# Side-chain variants of a nanobody against a helix-turn-helix regulator

The starting design was a 121-residue nanobody (VHH) modelled against a helix-turn-helix transcriptional regulator from Desulfovibrionaceae, possibly a single domain of that protein.

Target sequence: MDTKTERLVKQNRPHSCKPSLEASAFADPHLILLNEKQAAAFLGLTDRTLQQRRYYSQPPAYIKLPGSNAVRYRLSELIAFVEAGEVPLE

Starting nanobody: QVQLQESGGGLVQPGSSLRLSCAASGFTSIIAIMAWVRQAPGKGPEWVSKILLRGGITWYATSVKGRFSISRDNPSKTLYLQMNSLRPEDSAVYYCAREDLSSRRKQGAYRGQGTQVTVSS

The predicted pose of the binder on its target:
């Protein structure tokens, strides 16, 4: 078995969840690339709104795949975009 | 005090369906990824399905795609795994896992204690 386990830092969890048995159990979510439709769904926007933001060179940042018109959004960038737009916790 | 608790496992015949539930409590972030991970005796853990809670984006392992469906009821914060057309090789302990996401820090994933699914004729 060729798995890594990352230690989870815990506080105040007498019956808490265990860490994953595999370091790659989630894979690094910040490396996930979303297509335009998925990114729009994550942000609560339409594909058209994202297209317009790219046209006007406005955040969120995106990646053009080499040799194609396909765009991708890093999940980490989308999270930062939401955080900058003030995500209130109620 | 964060908690994840799985339920809904059992002993069933091949071709049957089961619906697993995961009750989540104590989590405060709404930007998170949740998953079902299974582990059979003597084998390493295997991703089954995951969902990015914001936006409802889902992924499935090739071995379960088309047979299993992940979903979440937002009001109750309960994660589900609908398992159809079960096979003996699906027998495992199924764990619910969650990682809250932030642009600035990695928190690691939490998982529950698991629920046993046994598919046997």
């Amino acid at each position: 078995m060729d798995t890594k386990t990352e230690r989870l830092v815990k506080q105040n969890r007498p019956h808490s969840c265990k860490p994953s048995l595999e370091a790659s159990a989630f894979a690094d979510p910040h490396l996930i690339l979303l297509n335009e439709k998925q990114a729009a769904a994550f942000l609560g926007l339409t594909d058209r709104t994202l297209q317009q933001r790219r046209y006007y060179s406005q955040p969120p940042a995106y990646i053009k795949l080499p040799g194609s018109n396909a765009v991708r959004y890093r999940l980490s960038e989308l999270i930062a975009f939401v955080e900058a737009g003030e995500v209130p916790l109620e | 005090q964060v908690q994840l608790q799985e339920s809904g496992g059992g002993l069933v015949q091949p071709g049957s369906s089961l619906r697993l539930s995961c009750a989540a409590s104590g989590f405060t972030s709404i930007i998170a990824i949740m998953a079902w991970v299974r582990q059979a005796p003597g084998k390493g853990p295997e991703w089954v399905s995951k969902i990015l809670l914001r936006g409802g984006i889902t992924w499935y392992a090739t071995s379960v795609k088309g047979r299993f469906s992940i979903s979440r009821d937002n009001p109750s914060k309960t994660l589900y795994l609908q398992m159809n057309s079960l096979r003996p090789e699906d027998s495992a302990v199924y764990y619910c896992a969650r990682e809250d996401l932030s642009s600035r820090r990695k928190q690691g994933a939490y998982r529950g204690q698991g629920t046993q699914v046994t598919v046997s004729s």

All structures and changes in binding described here were computed, and none was measured at the bench. Numbering runs sequentially along each chain and follows no antibody scheme.

The nanobody sat on a largely hydrophobic surface around two target phenylalanines. Target F26 was surrounded by binder I33, A35, W47, A97, E99 and A109, while target F42 met binder I31, L52 and R54. In CDR2, I57 and W59 covered target I32, L34 and Q38. In CDR3, L101 and S103 lay along the target helix bearing I79, A80 and E83.

Each variant was made from, and compared with, the best design up to that point, called the reference.

## 1. I31R

Binder I31, in CDR1, rested against target F42, I79 and V82, and was replaced by arginine. The prediction suggested a less potent binder, so the starting design remained the reference.

The arginine gave up all three contacts for a salt bridge with target E86. The binder shifted, and its W47 came off target F26. An ion pair that probably lay near solvent seemed poor compensation for lost hydrophobic packing.

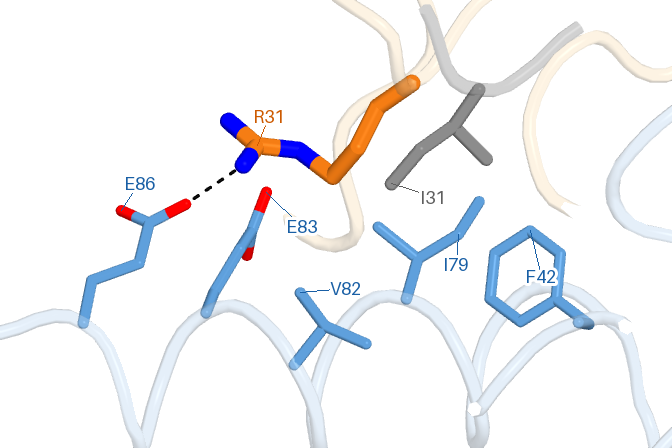
I31R near target F42, I79, V82 and E86, with the old side chain in gray, the new one in orange and target residues in blue. Each close-up shows one of several predicted models, with close polar atoms joined by dashes; only those that persist from model to model count as bonds in the text.

## 2. S103Y

Binder S103, in CDR3, touched target A80 and made both side-chain and backbone hydrogen bonds to E83. With tyrosine in its place, the computed verdict was a gain, and S103Y entered the reference.

The tyrosine kept the backbone bond and spread across target S76, I79 and A80. As the pose adjusted, binder R104 added a backbone hydrogen bond to target E83. Broader coverage of the helix apparently outweighed the loss of the serine's own hydrogen bond.

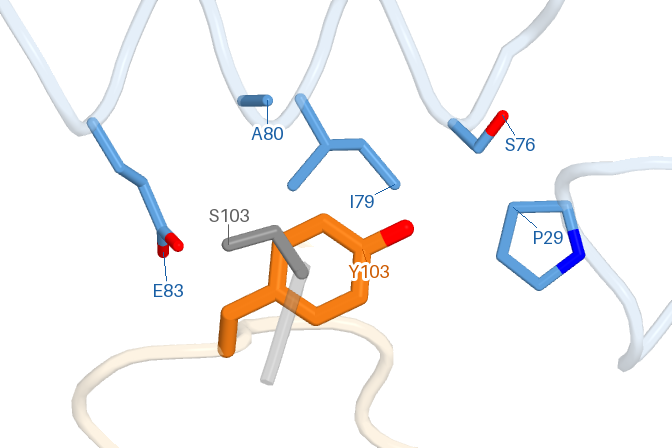
S103Y beside target S76, I79, A80 and E83, with the old binder laid onto the new pose.

## 3. I31W

Binder I31, now against target F42, I79 and E83, was enlarged to tryptophan. This variant was predicted to bind far worse and was set aside.

The indole reached target F42 and V82 but lost I79 and E83, and in the altered pose binder R54 left target V82. Being hydrophobic was evidently not enough, and the ring was probably too bulky for the space.

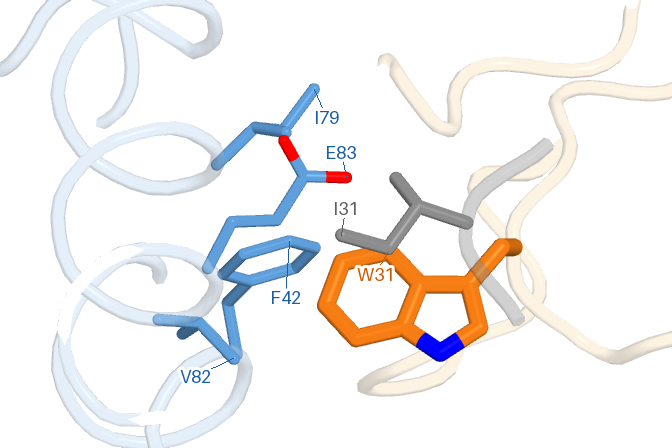
I31W among target F42, I79, V82 and E83.

## 4. A97V

Binder A97, at the base of CDR3, had no consistent target contact in the reference and was changed to valine. The modelled interaction was disfavoured, so alanine stayed.

The valine only grazed target S20 and A23. The binder moved and picked up contacts elsewhere, including a hydrogen bond from its K50 to the target F26 backbone. Those additions did not explain the loss.

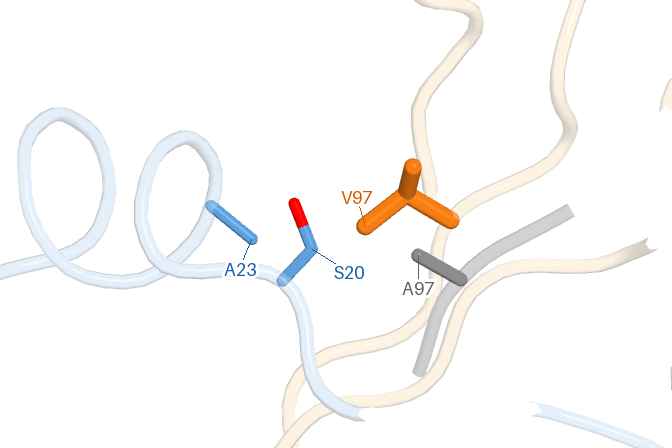
A97V with target S20 and A23.

## 5. I57T

Binder I57, in CDR2, lay against target L34 and Q38 and was swapped for threonine. Predicted binding went up, and the reference now carried S103Y and I57T.

The threonine retained only Q38, whose amide may suit a smaller, more polar neighbour. The binder also resettled, bringing framework V37 onto target L21 and A25 and framework P45 onto L21. The gain could have come from this seating as much as from the local chemistry.

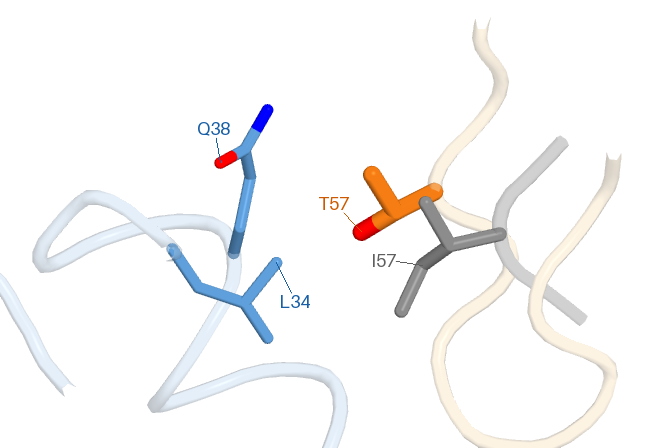
I57T next to target L34 and Q38.

## 6. I31W

Tryptophan was tried at binder position 31 on the updated reference, where the isoleucine contacted target I79 and E83. The complex was predicted to be far less stable, and the mutation was dropped.

Again the ring settled on target F42 and V82 and missed I79. The displaced binder lost backbone hydrogen bonds from its L4 to target T5 and from its P45 to target S24. A large penalty in two backgrounds strengthened the case for a size limit here.

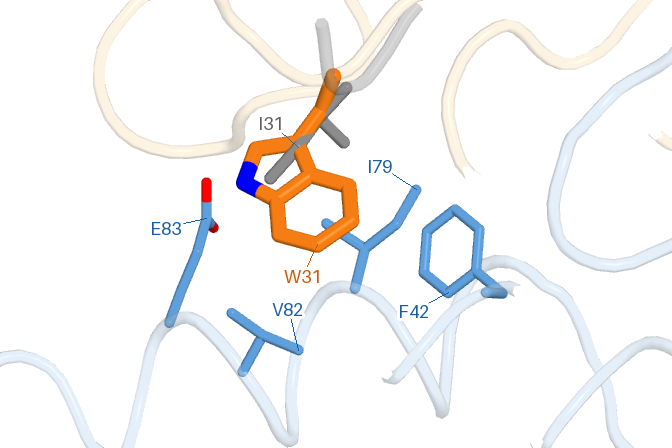
I31W in the T57 background, with target F42, I79, V82 and E83.

## 7. R105K

Binder R105, in CDR3, formed a salt bridge with target E86 and was exchanged for lysine. The binder came out about equally potent in the prediction, and the reference kept arginine.

The lysine preserved the charge but found no lasting partner on the target. That bridge probably contributed little, as is common for ion pairs between flexible side chains exposed to water.

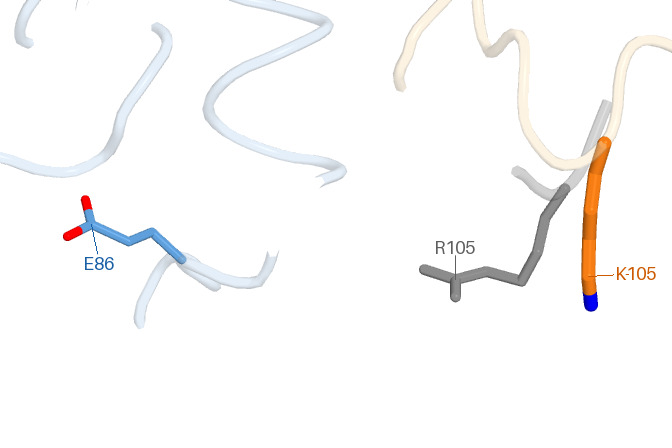
R105K with target E86.

## 8. I31A

Binder I31, touching target I79 and E83, was trimmed to alanine. The computed result was a large loss, and isoleucine was retained.

The alanine contacted target F42 and I79, but in a shifted pose that lacked the backbone hydrogen bonds of binder L4 and P45. A methyl group probably filled too little space to hold the original seating. Together with arginine and tryptophan, it pointed to a need for a medium-sized nonpolar side chain.

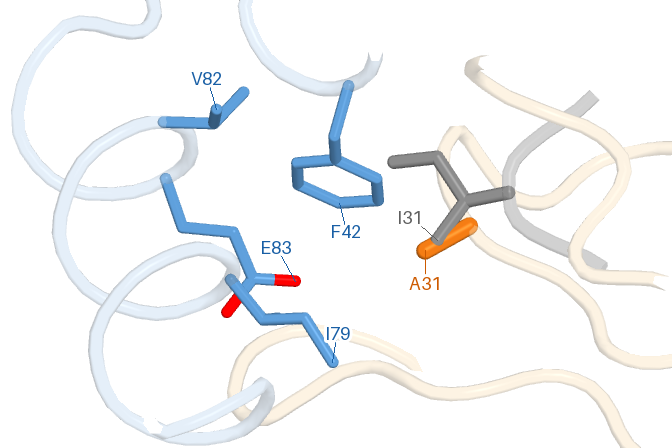
I31A among target F42, I79, V82 and E83.

## 9. G55V

Binder G55, in CDR2, just brushed target A41 and F42 and was mutated to valine. The variant probably bound worse, going by the model, and was not kept.

The valine did pack against both residues, but the binder moved, taking its L4 off target T5 and its V37 off target L21. The added bulk may have levered the framework away, or the loop may have needed a backbone conformation that glycine adopts more easily.

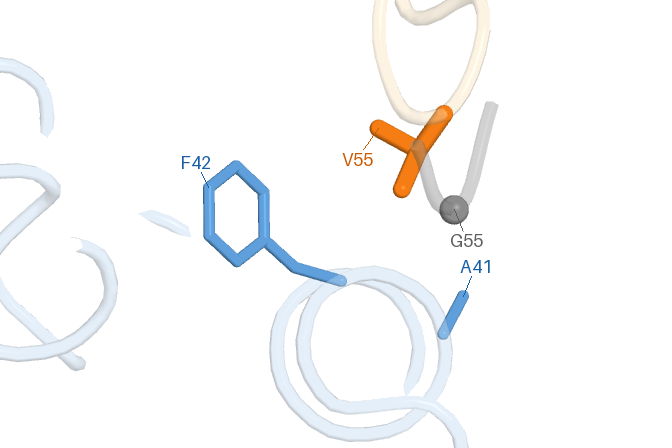
G55V beside target A41 and F42.

## 10. G108E

Binder G108, in CDR3, made only glancing contact with target R7 and was changed to glutamate. The interaction was disfavoured in the calculation, leaving the reference as it was.

No salt bridge to R7 appeared, nor any other persistent contact. The pose changed, with binder L4 leaving target T5 and binder I31 leaving target E83. The mutation may have restricted the loop while adding a charge that had no partner.

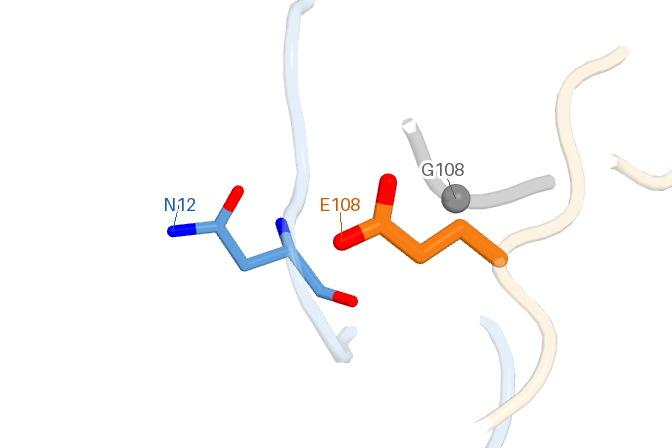
G108E near target N12, with the old binder laid onto the new pose.

## 11. L52W

Binder L52, in CDR2, nestled against target F42 and L75 and was replaced by tryptophan. Predicted binding fell sharply, so leucine stayed.

The variant could not be placed reliably on the target, which left no new contacts to interpret. The simplest inference was that leucine already filled this hydrophobic spot and an indole could not be accommodated.

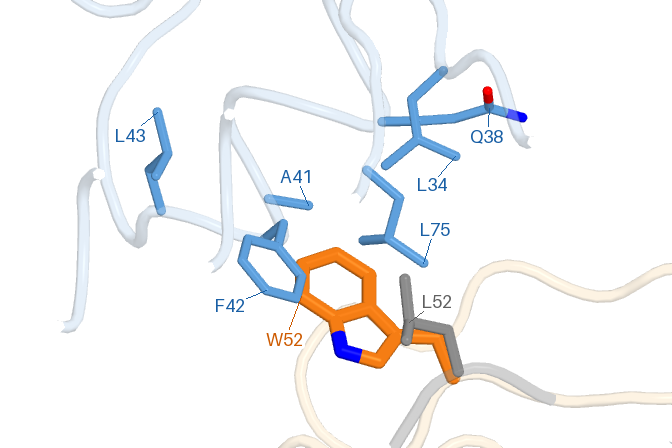
L52W laid onto the earlier design's pose, with target L34, Q38, F42 and L75.

## 12. R54G

Binder R54, in CDR2, hydrogen-bonded to the target F42 backbone and lay against F42 and V82. With glycine there, the modelled complex was less stable, and the mutation was discarded.

The glycine barely reached target A41 and F42, and binder Q107 lost a backbone hydrogen bond to target R7. Arginine seemed to do two jobs here, packing with its long stem and donating a hydrogen bond with its tip.

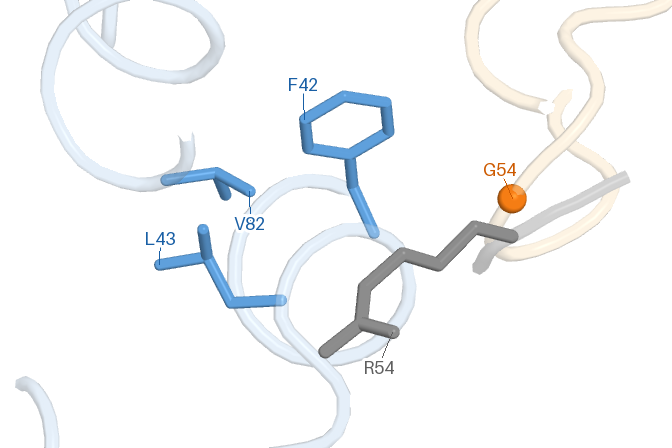
R54G with target F42, L43 and V82.

## 13. K50Y

Binder K50, in CDR2, touched target A25 and hydrogen-bonded to its backbone. Substituting tyrosine left predicted potency about the same, and the reference kept lysine.

The tyrosine held no stable target contact, and the shifted binder lost some framework contacts as well. The contacts did not show why this cost so little, though the result suggested that the lysine's bond was dispensable.

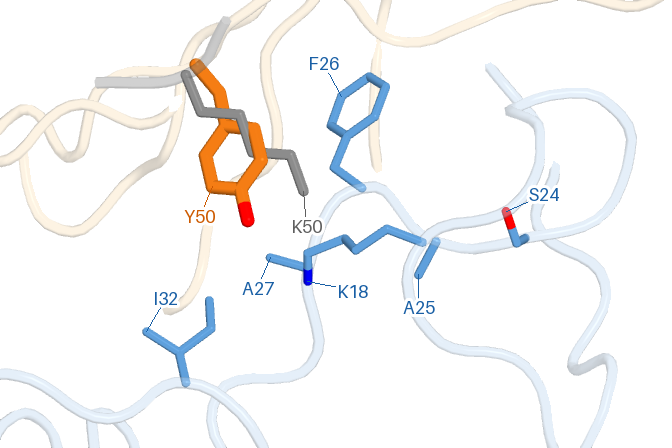
K50Y near target S24, A25, F26 and A27.

## 14. E99W

Binder E99, in CDR3, formed a salt bridge with target K10 and leaned on F26. For tryptophan at this position, the computed verdict was a gain, and E99W joined S103Y and I57T in the reference.

The indole lay on target A27. In the new pose, binder W47 and K50 closed onto target F26, with K50 also bonding to its backbone, while binder I33 left F26 and L4 left target T5. An aromatic group plausibly suited this nonpolar patch better than a carboxylate, although the repacking around F26 may also have mattered.

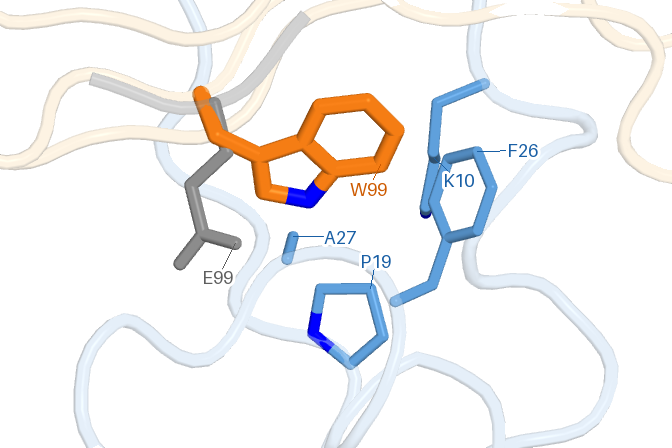
E99W with target K10, P19, F26 and A27.

## 15. I31V

Binder I31, still against target I79 and E83, was shortened to valine. The variant was expected to bind about equally well, so the reference was unchanged.

The pose shifted and the E83 contact went, but valine held on to I79. Like isoleucine, it is nonpolar and branched at the beta carbon, which probably preserved a fit that alanine, arginine and tryptophan could not provide.

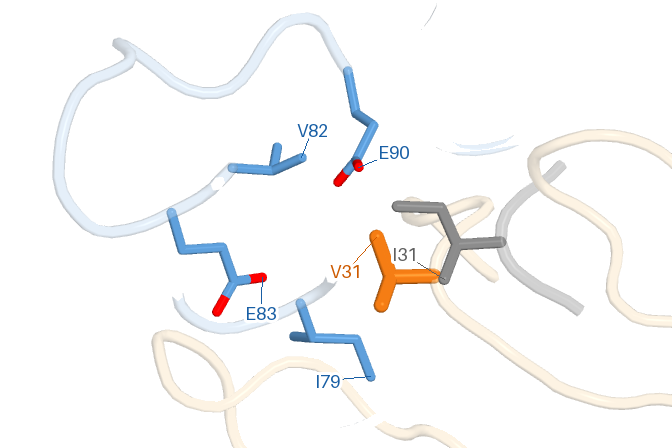
I31V beside target I79, V82 and E83.

## 16. R54I

Binder R54, which still contacted target F42 and V82 and bonded to the F42 backbone, was replaced by isoleucine. Computed binding went down, and arginine was kept.

The isoleucine touched F42 but neither reached V82 nor supplied the hydrogen bond. As with glycine, the loss suggested that this position benefited from length and a polar tip, though the two contributions were not separated.

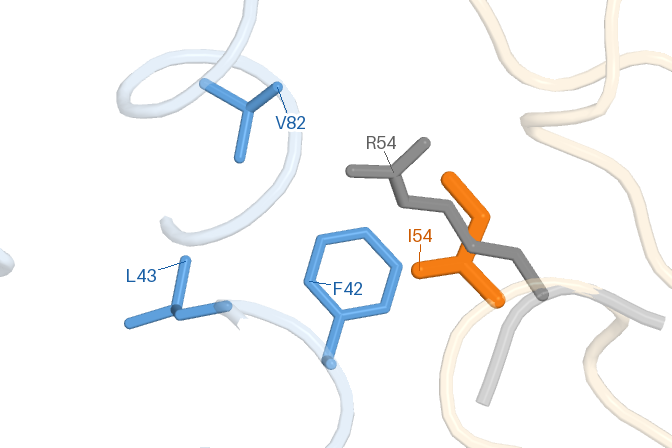
R54I with target F42, L43 and V82.

## The resulting design and the target's preferences

The best design overall was variant 14, carrying I57T, E99W and S103Y. It was predicted to bind far better than the starting nanobody, and its interface was modelled with confidence.

Final nanobody: QVQLQESGGGLVQPGSSLRLSCAASGFTSIIAIMAWVRQAPGKGPEWVSKILLRGGTTWYATSVKGRFSISRDNPSKTLYLQMNSLRPEDSAVYYCARWDLSYRRKQGAYRGQGTQVTVSS

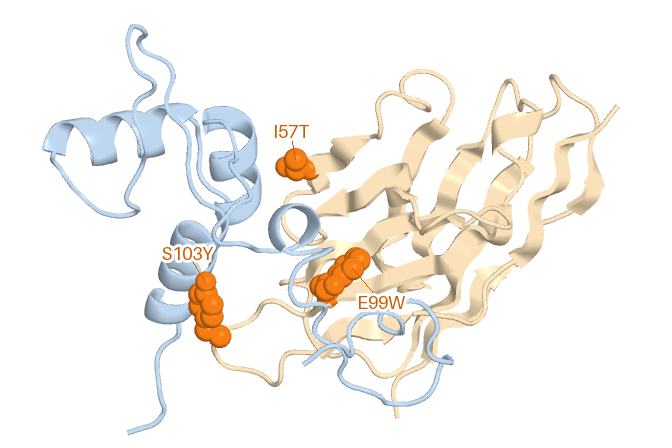
The whole final complex, with the target in pale blue, the binder in pale orange and the side chains introduced by I57T, E99W and S103Y as orange spheres.

The predictions favoured a closely fitted hydrophobic centre over target F42, L75, I79 and V82. That meant isoleucine or valine at binder position 31, leucine at 52, and arginine at 54 to combine packing with a hydrogen bond to the target backbone. In CDR3 they favoured aromatics, with tryptophan at 99 on target A27 and tyrosine at 103 along the helix from target S76 to E83. Beside target Q38, threonine was preferred to isoleucine at binder position 57.

In the final model, binder A35, W47 and K50 surrounded target F26, binder W59 covered target I32 and L34, and binder L101 met target P29 and I79. Binder S102, R104 and R105 supplied polar partners for the acidic patch at target E83 and E86. Of these binder positions only 50 and 105 were varied, both before E99W and with little predicted effect.

The changes to avoid, by these predictions, were tryptophan at binder position 31 or 52, alanine or arginine at 31, shorter side chains without a donor at 54, and added bulk or charge at G55, A97 and G108. Overall, the models favoured nonpolar side chains sized to their sites over any individual salt bridge tested.